The starting design is an 84-residue minibinder that lays its third strand alongside a strand of its target, a fungal lipase-type domain-containing protein from Flammeovirga. All structures and outcomes here are computed predictions, and none comes from an experiment.

Target sequence: MNNNPIVYKYYSKGIECIINYDDGILNIEFHPTNKVYYWLIKRLNTQKKNGIHSGYLKSFLLISKNLWKEQNNLLIAAEQVNVIGFGVGGAIAKLFCLEYFRRYHQTSSIVTYDSPIPFDDAKLEEFNTAVHHQRHYIFGLNLVNNFRWRVIKQMFTPKLKLKRNEM

Starting binder sequence: MTRVERALAELREAVARSEPVDLAPEDLRELARALVELFGSEFAPPSPPKRVVPRRDGDRREVVFEFVDPRGRTAEFVLVLDAS

A model of the two together, with the target as the first chain:
Amino acid sequence: MNNNPIVYKYYSKGIECIINYDDGILNIEFHPTNKVYYWLIKRLNTQKKNGIHSGYLKSFLLISKNLWKEQNNLLIAAEQVNVIGFGVGGAIAKLFCLEYFRRYHQTSSIVTYDSPIPFDDAKLEEFNTAVHHQRHYIFGLNLVNNFRWRVIKQMFTPKLKLKRNEM
Amino acid sequence: MTRVERALAELREAVARSEPVDLAPEDLRELARALVELFGSEFAPPSPPKRVVPRRDGDRREVVFEFVDPRGRTAEFVLVLDAS
């Protein structure tokens, strides 16, 4: 029985947010729950509003609608906020980190996996100022770039059988 | 174009030897820019990386692009290669 961790969940169309609080550490995860819906959002809502991709912004506003009020005490009290995002959930995670900084004047750490950047250049700079520790993994599982990623991976495959010229 | 090809070749050799990439800052910028073109919006570094370091994590090989500014902020972009 895990009495100390407090778990909150938020849902919207195609996004799940999981908030886990334990001993001053707030861990926030954004997961896509419907890859087809996400793929459509990415393609259909490409125009930017105030430097932010409008489709991701809409999704972010929906998933976070009640989060700020309901979790205000945790967000204020947290000693460390770690945000994790998967796929397009990582775009939502980046929007969360920026808004968290704007509301609470506190930084966070972010880790993403194959996640788009929802910002233009100016907004990206604001995000990079707001988030002091970032790690972004690129596996290349995005359908649009799958062929190019395979080409890149081949560049790094050693030619062990034919490597007689190992100077 | 030649500069880009040379940078990619140096990256390939560094990965094979598991050693940091030995390129001048302007060549590191060109390498990062070439990767932006290949990966699109998922890899958008704000500046040339400070270091480009191959790394092993169990069976996974990674290429880490490290960005560190003088104020202590850090960003890492990690290209995940084949598990081997």
């Amino acid at each position: 029985m895990n009495n100390n961790p407090i778990v909150y969940k938020y849902y919207s169309k195609g996004i799940e947010c999981i908030i886990n609080y334990d001993d001053g550490i707030l861990n926030i995860e954004f997961h896509p729950t419907n890859k087809v819906y996400y793929w459509l959002i990415k393609r259909l809502n490409t125009q930017k509003k105030n430097g932010i991709h409008s489709g991701y912004l809409k999704s972010f506003l929906l998933i976070s609608k009640n989060l700020w009020k309901e979790q205000n005490n945790l967000l204020i009290a947290a000693e460390q906020v770690n945000v994790i995002g998967f796929g397009v959930g990582g775009a939502i995670a980046k929007l969360f980190c920026l808004e968290y900084f704007r509301r609470y004047h506190q930084t966070s750490s972010i880790v993403t996996y194959d996640s788009p950047i929802p910002f233009d250049d100016a907004k990206l700079e604001e995000f990079n100022t707001a988030v002091h520790h970032q790690r972004h993994y690129i596996f290349g599982l995005n359908l649009v770039n799958n062929f190019r990623w395979r080409v890149i991976k081949q560049m790094f495959t050693p030619k062990l059988k034919l490597k007689r010229n190992e100077m | 174009m030649t500069r880009v090809e040379r940078a990619l070749a140096e990256l390939r050799e560094a990965v094979a030897r598991s050693e940091p990439v030995d390129l001048a800052p302007e060549d590191l910028r060109e390498l990062a820019r070439a990767l932006v073109e290949l990966f699109g919006s998922e890899f958008a570094p704000p500046s040339p990386p400070k270091r480009v370091v191959p790394r092993r994590d169990g069976d996974r090989r990674e290429v880490v692009f490290e960005f560190v500014d003088p104020r202590g902020r850090t960003a890492e972009f990690v290209l995940v290669l084949d598990a081997s």

Binder residues Thr74, Glu76, Val78 and Val80 form backbone hydrogen bonds along the target from His132 to Ile138. The binder's first two helices cover a hydrophobic patch made of target Trp149, Ile152, Met155 and Phe156, and the loop after them reaches toward target Asp114 and Ile117. Edits always refer to the binder. Each candidate is built on the running best and compared with it, beginning with this design.

Q: What do V15F and E42M do to the starting design?

A: They are expected to reduce affinity. Binder Val15 originally rests against target Phe156, while binder Glu42 hydrogen-bonds to target Asn142. The candidate cannot be placed reliably, so the cause is uncertain: phenylalanine may crowd the helix contact, or methionine may be a poor substitute for a polar group.

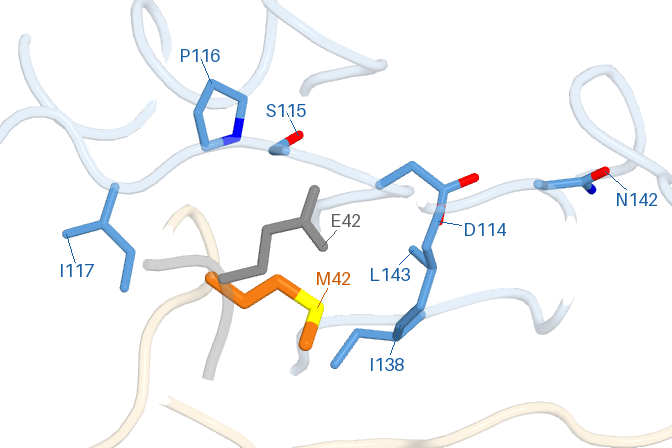
E42M is shown near target Asp114 and Asn142, with the old side chain gray, the new one orange and target residues blue. These views use one predicted model apiece and draw its polar contacts as dashes; the text goes by what most predictions agree on, which may be fewer bonds.

Q: How does a candidate with A44R and R73N fare?

A: Predicted affinity increases, and it becomes the running best. Binder Ala44 only grazes target Ile117 and Leu124, whereas arginine lies against both, hydrogen-bonds to the backbone of target Phe119 and forms a salt bridge with target Asp121. On the third strand, binder Asn73 hydrogen-bonds to target His132 and the backbone of Asn128 and Thr129. Binder Ser41 also gains a backbone bond to target Ile117. Either edit, or both, could account for the gain.

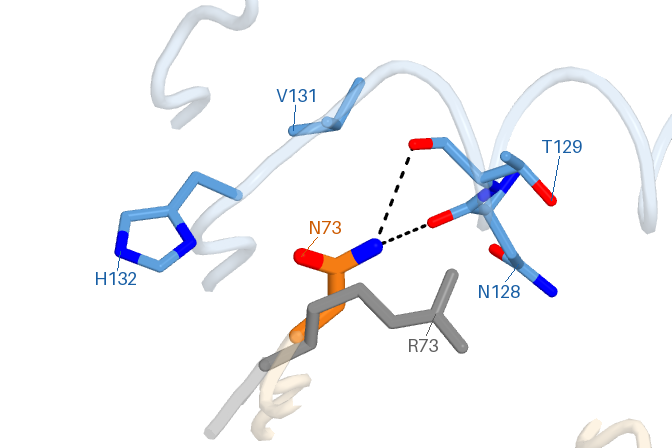
R73N is shown with target Asn128, Thr129 and His132.

Q: What follows from F43Q together with F77T?

A: The pair is predicted to destabilize the complex greatly. In the running best, binder Phe43 leans from the loop onto target Ile138, and binder Phe77 meets target His136 across the paired strands. No dependable binding arrangement emerges, plausibly because these polar replacements lack the broad surfaces of the aromatic rings.

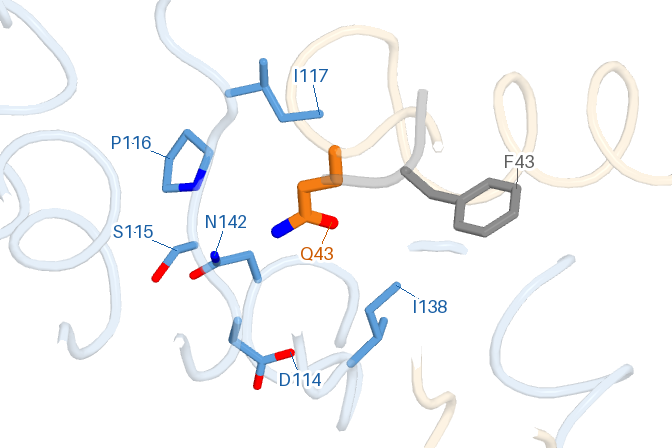
F43Q is overlaid on the earlier pose, near target Ile117 and Ile138.

Q: What happens with R12H, R44I and E76K?

A: Predicted affinity decreases sharply, and the binder's placement becomes uncertain. Binder Arg12 previously touches target Phe156, while binder Arg44 and Glu76 form salt bridges with target Asp121 and Arg135, respectively. Isoleucine cannot keep the first bridge, and lysine would turn the second into a meeting of positive charges, so lost charge pairing is a likely contributor.

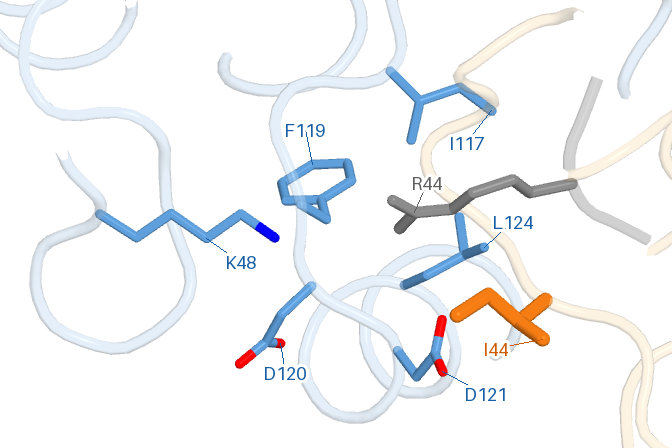
R44I is overlaid on the earlier pose, near target Ile117, Asp121 and Leu124.

Q: How do L11W and V78T compare with the running best?

A: They underperform by a wide margin in silico. Binder Leu11 normally sits against target Phe156, and binder Val78 against target Arg135 and Tyr137. Tryptophan may be too bulky for the first site and threonine too polar for the second, though there is no trustworthy model to check either idea.

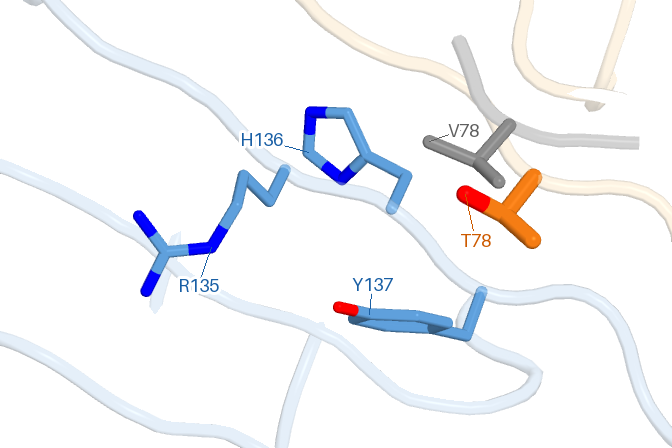
V78T appears beside target Arg135, His136 and Tyr137.

Q: What is the effect of L11V with E42P?

A: The combination is predicted to diminish binding. The shorter binder Val11 loses touch with target Phe156. The binder shifts, placing its Pro42 by target Asn128 and Gln134, whereas glutamate lay by target Asp114. The backbone bond from binder Ser41 to target Ile117 also disappears, perhaps because proline restricts the loop's shape.

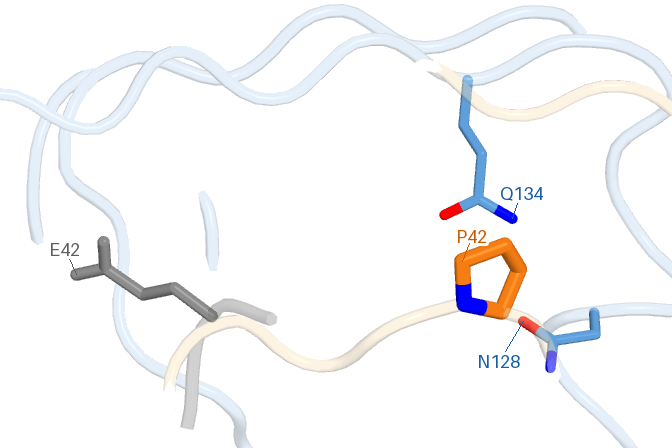
E42P is shown near target Asn128 and Gln134, with the old binder superimposed on the new pose.

Q: Where do F43V and R61E leave the design?

A: They are expected to reduce affinity substantially. Binder Val43 still touches target Ile138, but the binder changes position. Binder residue 61 has no consistent contact before or after, so the contacts explain little of this drop. The larger phenylalanine may help brace the loop.

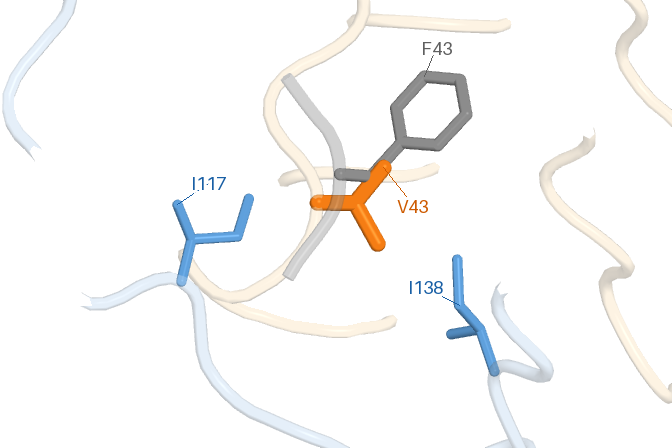
F43V is shown with target Ile117 and Ile138.

Q: What comes of L11Y and E42D?

A: Predicted affinity decreases. Binder Tyr11 gives up leucine's contact with target Phe156, and binder Asp42 no longer reaches target Asp114. The contact of binder Phe39 with target Ile138 is lost too, as is the bond from binder Ser41 to target Ile117. Keeping the negative charge at position 42 does not preserve the loop's contacts in this candidate.

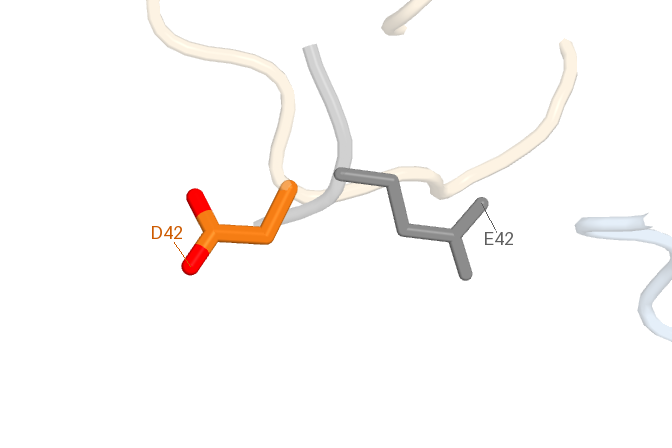
E42D is shown with the old binder superimposed on the new pose and no target residue near enough to draw.

Q: How does the complex respond to E76S and F77S?

A: These edits are predicted to destabilize it severely, leaving no well-defined arrangement. Serine can reproduce neither the salt bridge from binder Glu76 to target Arg135 nor the ring contact from binder Phe77 to target His136. It also favors strand structure less than phenylalanine does, which may loosen the backbone pairing.

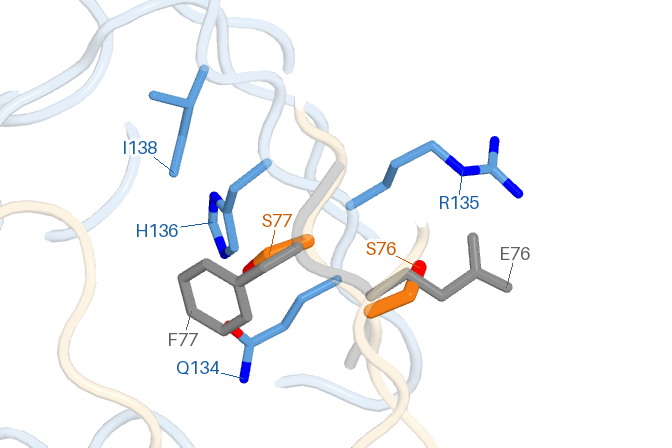
E76S and F77S are overlaid on the earlier pose, beside target Arg135 and His136.

Q: What about R12Y, F43A and R71Y together?

A: This candidate underperforms heavily in silico and has no reliable placement. Beforehand, binder Arg12 touches target Phe156, binder Phe43 covers target Ile138, and binder Arg71 hydrogen-bonds to target Thr129. The edits cannot be separated, but a large loss again accompanies removal of the ring at position 43.

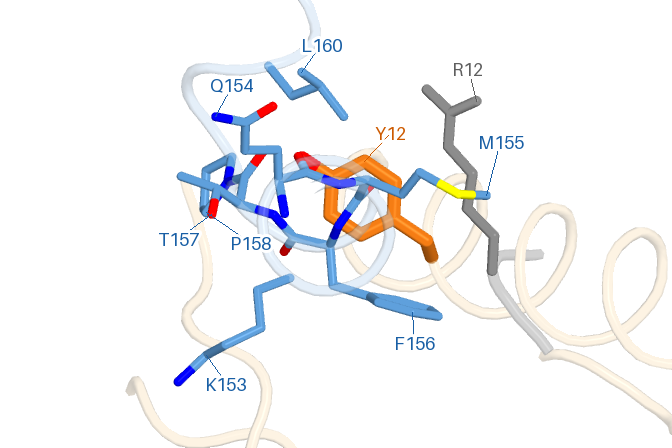
R12Y is overlaid on the earlier pose, near target Met155 and Phe156.

Q: What results from L38I, R44H and L79R?

A: The set is predicted to diminish binding. Binder His44 still lies against target Ile117 and Leu124, but lacks arginine's links to target Phe119 and Asp121. Binder Arg79 only brushes target Ile138, a nonpolar neighbor probably better suited to leucine. The binder moves, and its residue 38 loses contact with target Arg148. Any of these changes could contribute.

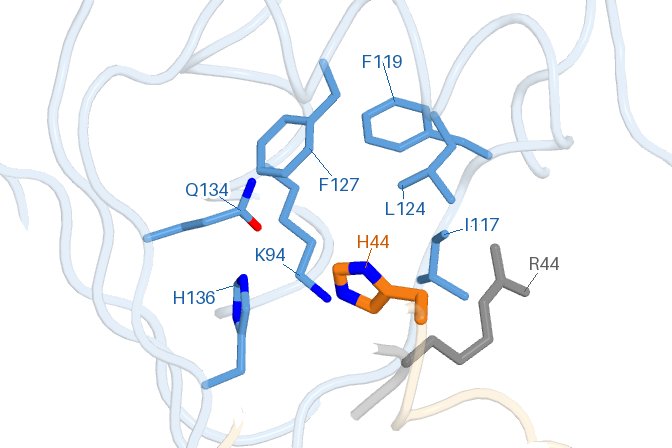
R44H appears with target Ile117, Phe119 and Leu124.

Q: How do L38F, S41D and A75T fare?

A: They are expected to enhance affinity, and all are carried forward. Binder Phe38 keeps leucine's contact with target Arg148 and adds target Ile152. Binder Thr75 stays against target Gln134 and adds a hydrogen bond that alanine's side chain cannot make. Binder Asp41 retains the backbone bond to target Ile117. Together, the additions seem to outweigh a lost bond between binder Asn73 and target Thr129.

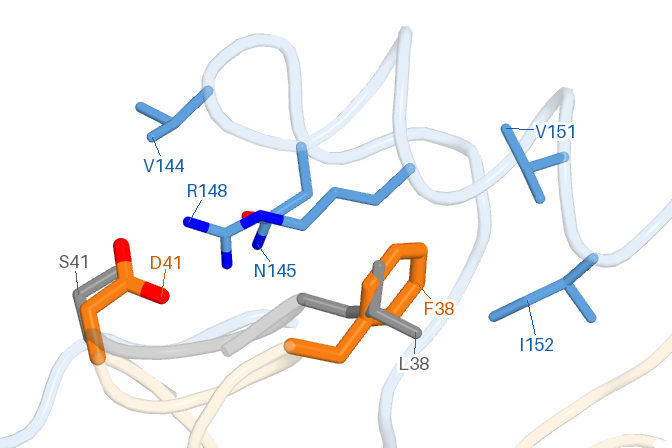
L38F and S41D are shown with target Arg148, Val151 and Ile152.

Q: What do L11F and F39Y do?

A: Predicted affinity decreases. Binder Phe11 loses leucine's contact with target Phe156, while binder Tyr39 keeps target Ile138 but trades Trp149 and Ile152 for Gly140. The binder shifts, and its Leu8 and Val15 come away from target Met155 and Phe156. The helices appear to fit the hydrophobic patch less well.

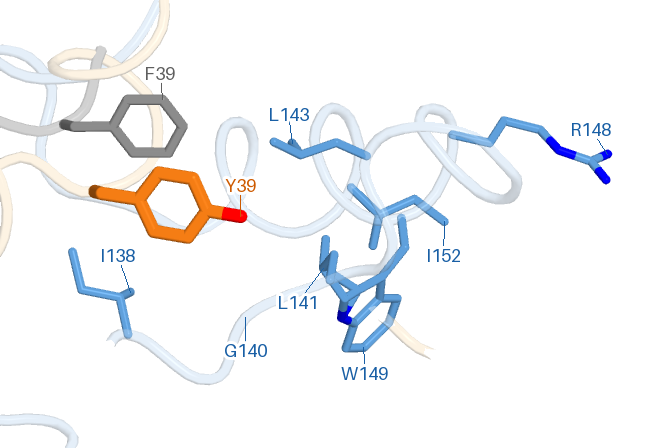
F39Y is shown among target Ile138, Gly140, Trp149 and Ile152.

Q: And if F39Y comes with V15I and R60H?

A: Predicted affinity is essentially unchanged, so the running best stays. Binder Tyr39 again loses target Trp149 and Ile152, binder Ile15 only skims target Phe156, and binder His60 drops a marginal contact with target Phe139. The contacts do not explain why this costs so little. The result hints that L11F mattered more than F39Y in the previous candidate.

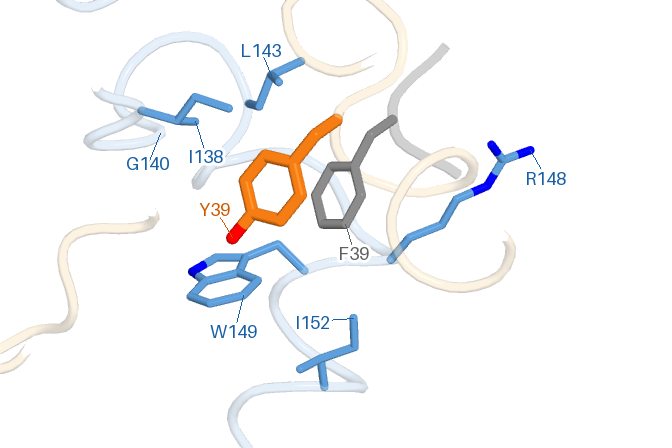
F39Y appears with target Ile138, Leu143 and Trp149.

Q: What is the outcome of F38I with F77Y?

A: The pair is predicted to boost binding and joins the running best. Binder Ile38 keeps target Ile152 and exchanges target Arg148 for Trp149, plausibly a snugger hydrophobic fit. Binder Tyr77 preserves the ring contact with target His136. Elsewhere, binder Asp41 gains a salt bridge with target Lys42, and binder Arg60 and Val80 settle against target Phe139 and Ile138, respectively. Isoleucine at 38 also appears in an earlier candidate that underperforms, so the accompanying edits probably matter.

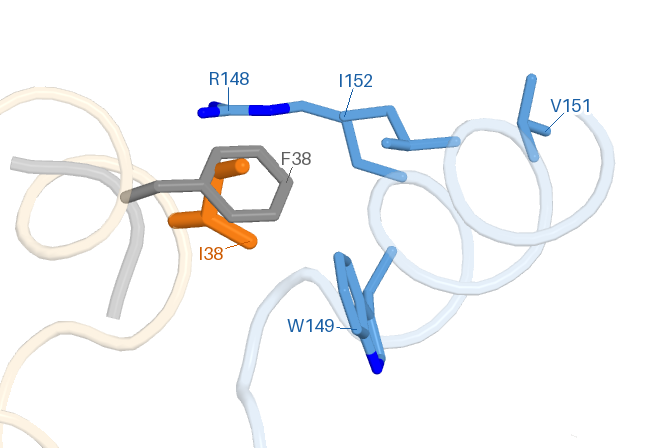
F38I is shown with target Arg148, Trp149 and Ile152.

Q: How does a candidate carrying E42L and V52I compare?

A: It underperforms in silico. Binder Leu42 removes the like-charge pairing with target Asp114 and touches target Ser115, Pro116 and Ile138, but gives up target Leu143. Binder residue 52 has no lasting contact in either form. Glutamate may therefore suit this loop despite the apparent repulsion, although V52I could act through the binder's own fold.

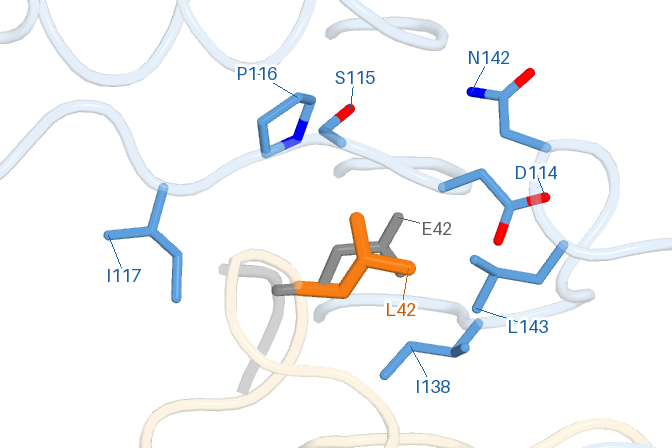
E42L is shown among target Asp114, Ser115, Pro116 and Ile138.

Q: What happens with T75A, Y77F and L81G?

A: They are predicted to destabilize the complex. Binder Ala75 loses the hydrogen bond to target Gln134, while binder Phe77 still meets target His136. Binder Gly81 has no side chain to replace leucine against target Trp149 and Phe156. The binder shifts and its first helix loses contacts with target Met155 and Phe156, suggesting that Leu81 helps seat the binder on this patch.

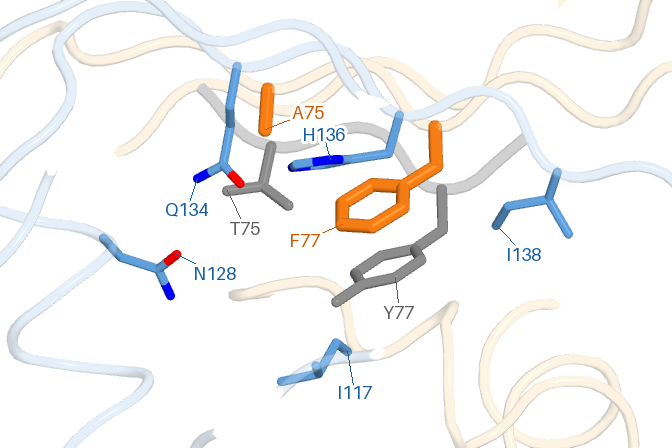
Y77F and T75A appear with target Gln134 and His136.

The overall best design is the candidate made with F38I and F77Y. Relative to the start it carries L38I, S41D, A44R, R73N, A75T and F77Y. It far outperforms the starting design in silico, and its interface is modelled with confidence.

Final binder sequence: MTRVERALAELREAVARSEPVDLAPEDLRELARALVEIFGDEFRPPSPPKRVVPRRDGDRREVVFEFVDPRGNTTEYVLVLDAS

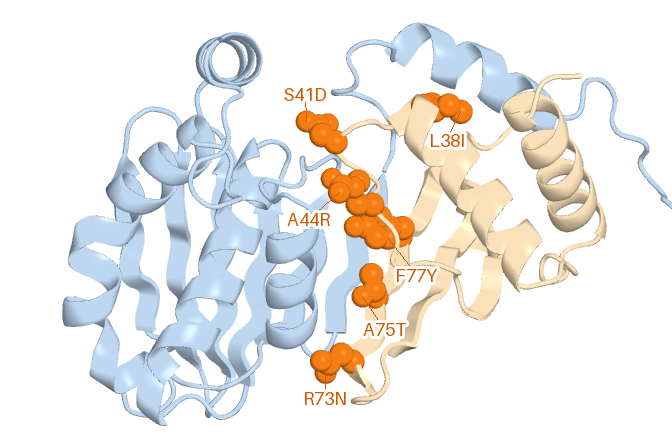
The whole final complex shows the target in pale blue and the binder in pale orange, with side chains that differ from the start as orange spheres.

The predictions favor a binder strand paired with target His132 to Ile138 and furnished with complementary side chains: Thr75 to hydrogen-bond with target Gln134, Glu76 opposite target Arg135, an aromatic ring at 77 against target His136, and nonpolar residues from 78 to 81. Binder Asn73 sits by target His132 at the start of this strand. For the patch from target Trp149 to Phe156, they favor medium-sized aliphatic side chains such as binder Leu11, Ile38 and Leu81. In the binder loop, they favor Asp41 near target Lys42, a retained Glu42, the Phe43 ring on target Ile138, and Arg44 reaching target Asp121.

Because the edits come in groups, these single-position preferences are inferences. With that caution, the predictions argue against resizing binder Leu11, removing the rings at 43 or 77, giving up the salt bridges at 44 or 76, placing polar side chains at 78 or 79, or replacing binder Glu42 merely because it lies near another negative charge.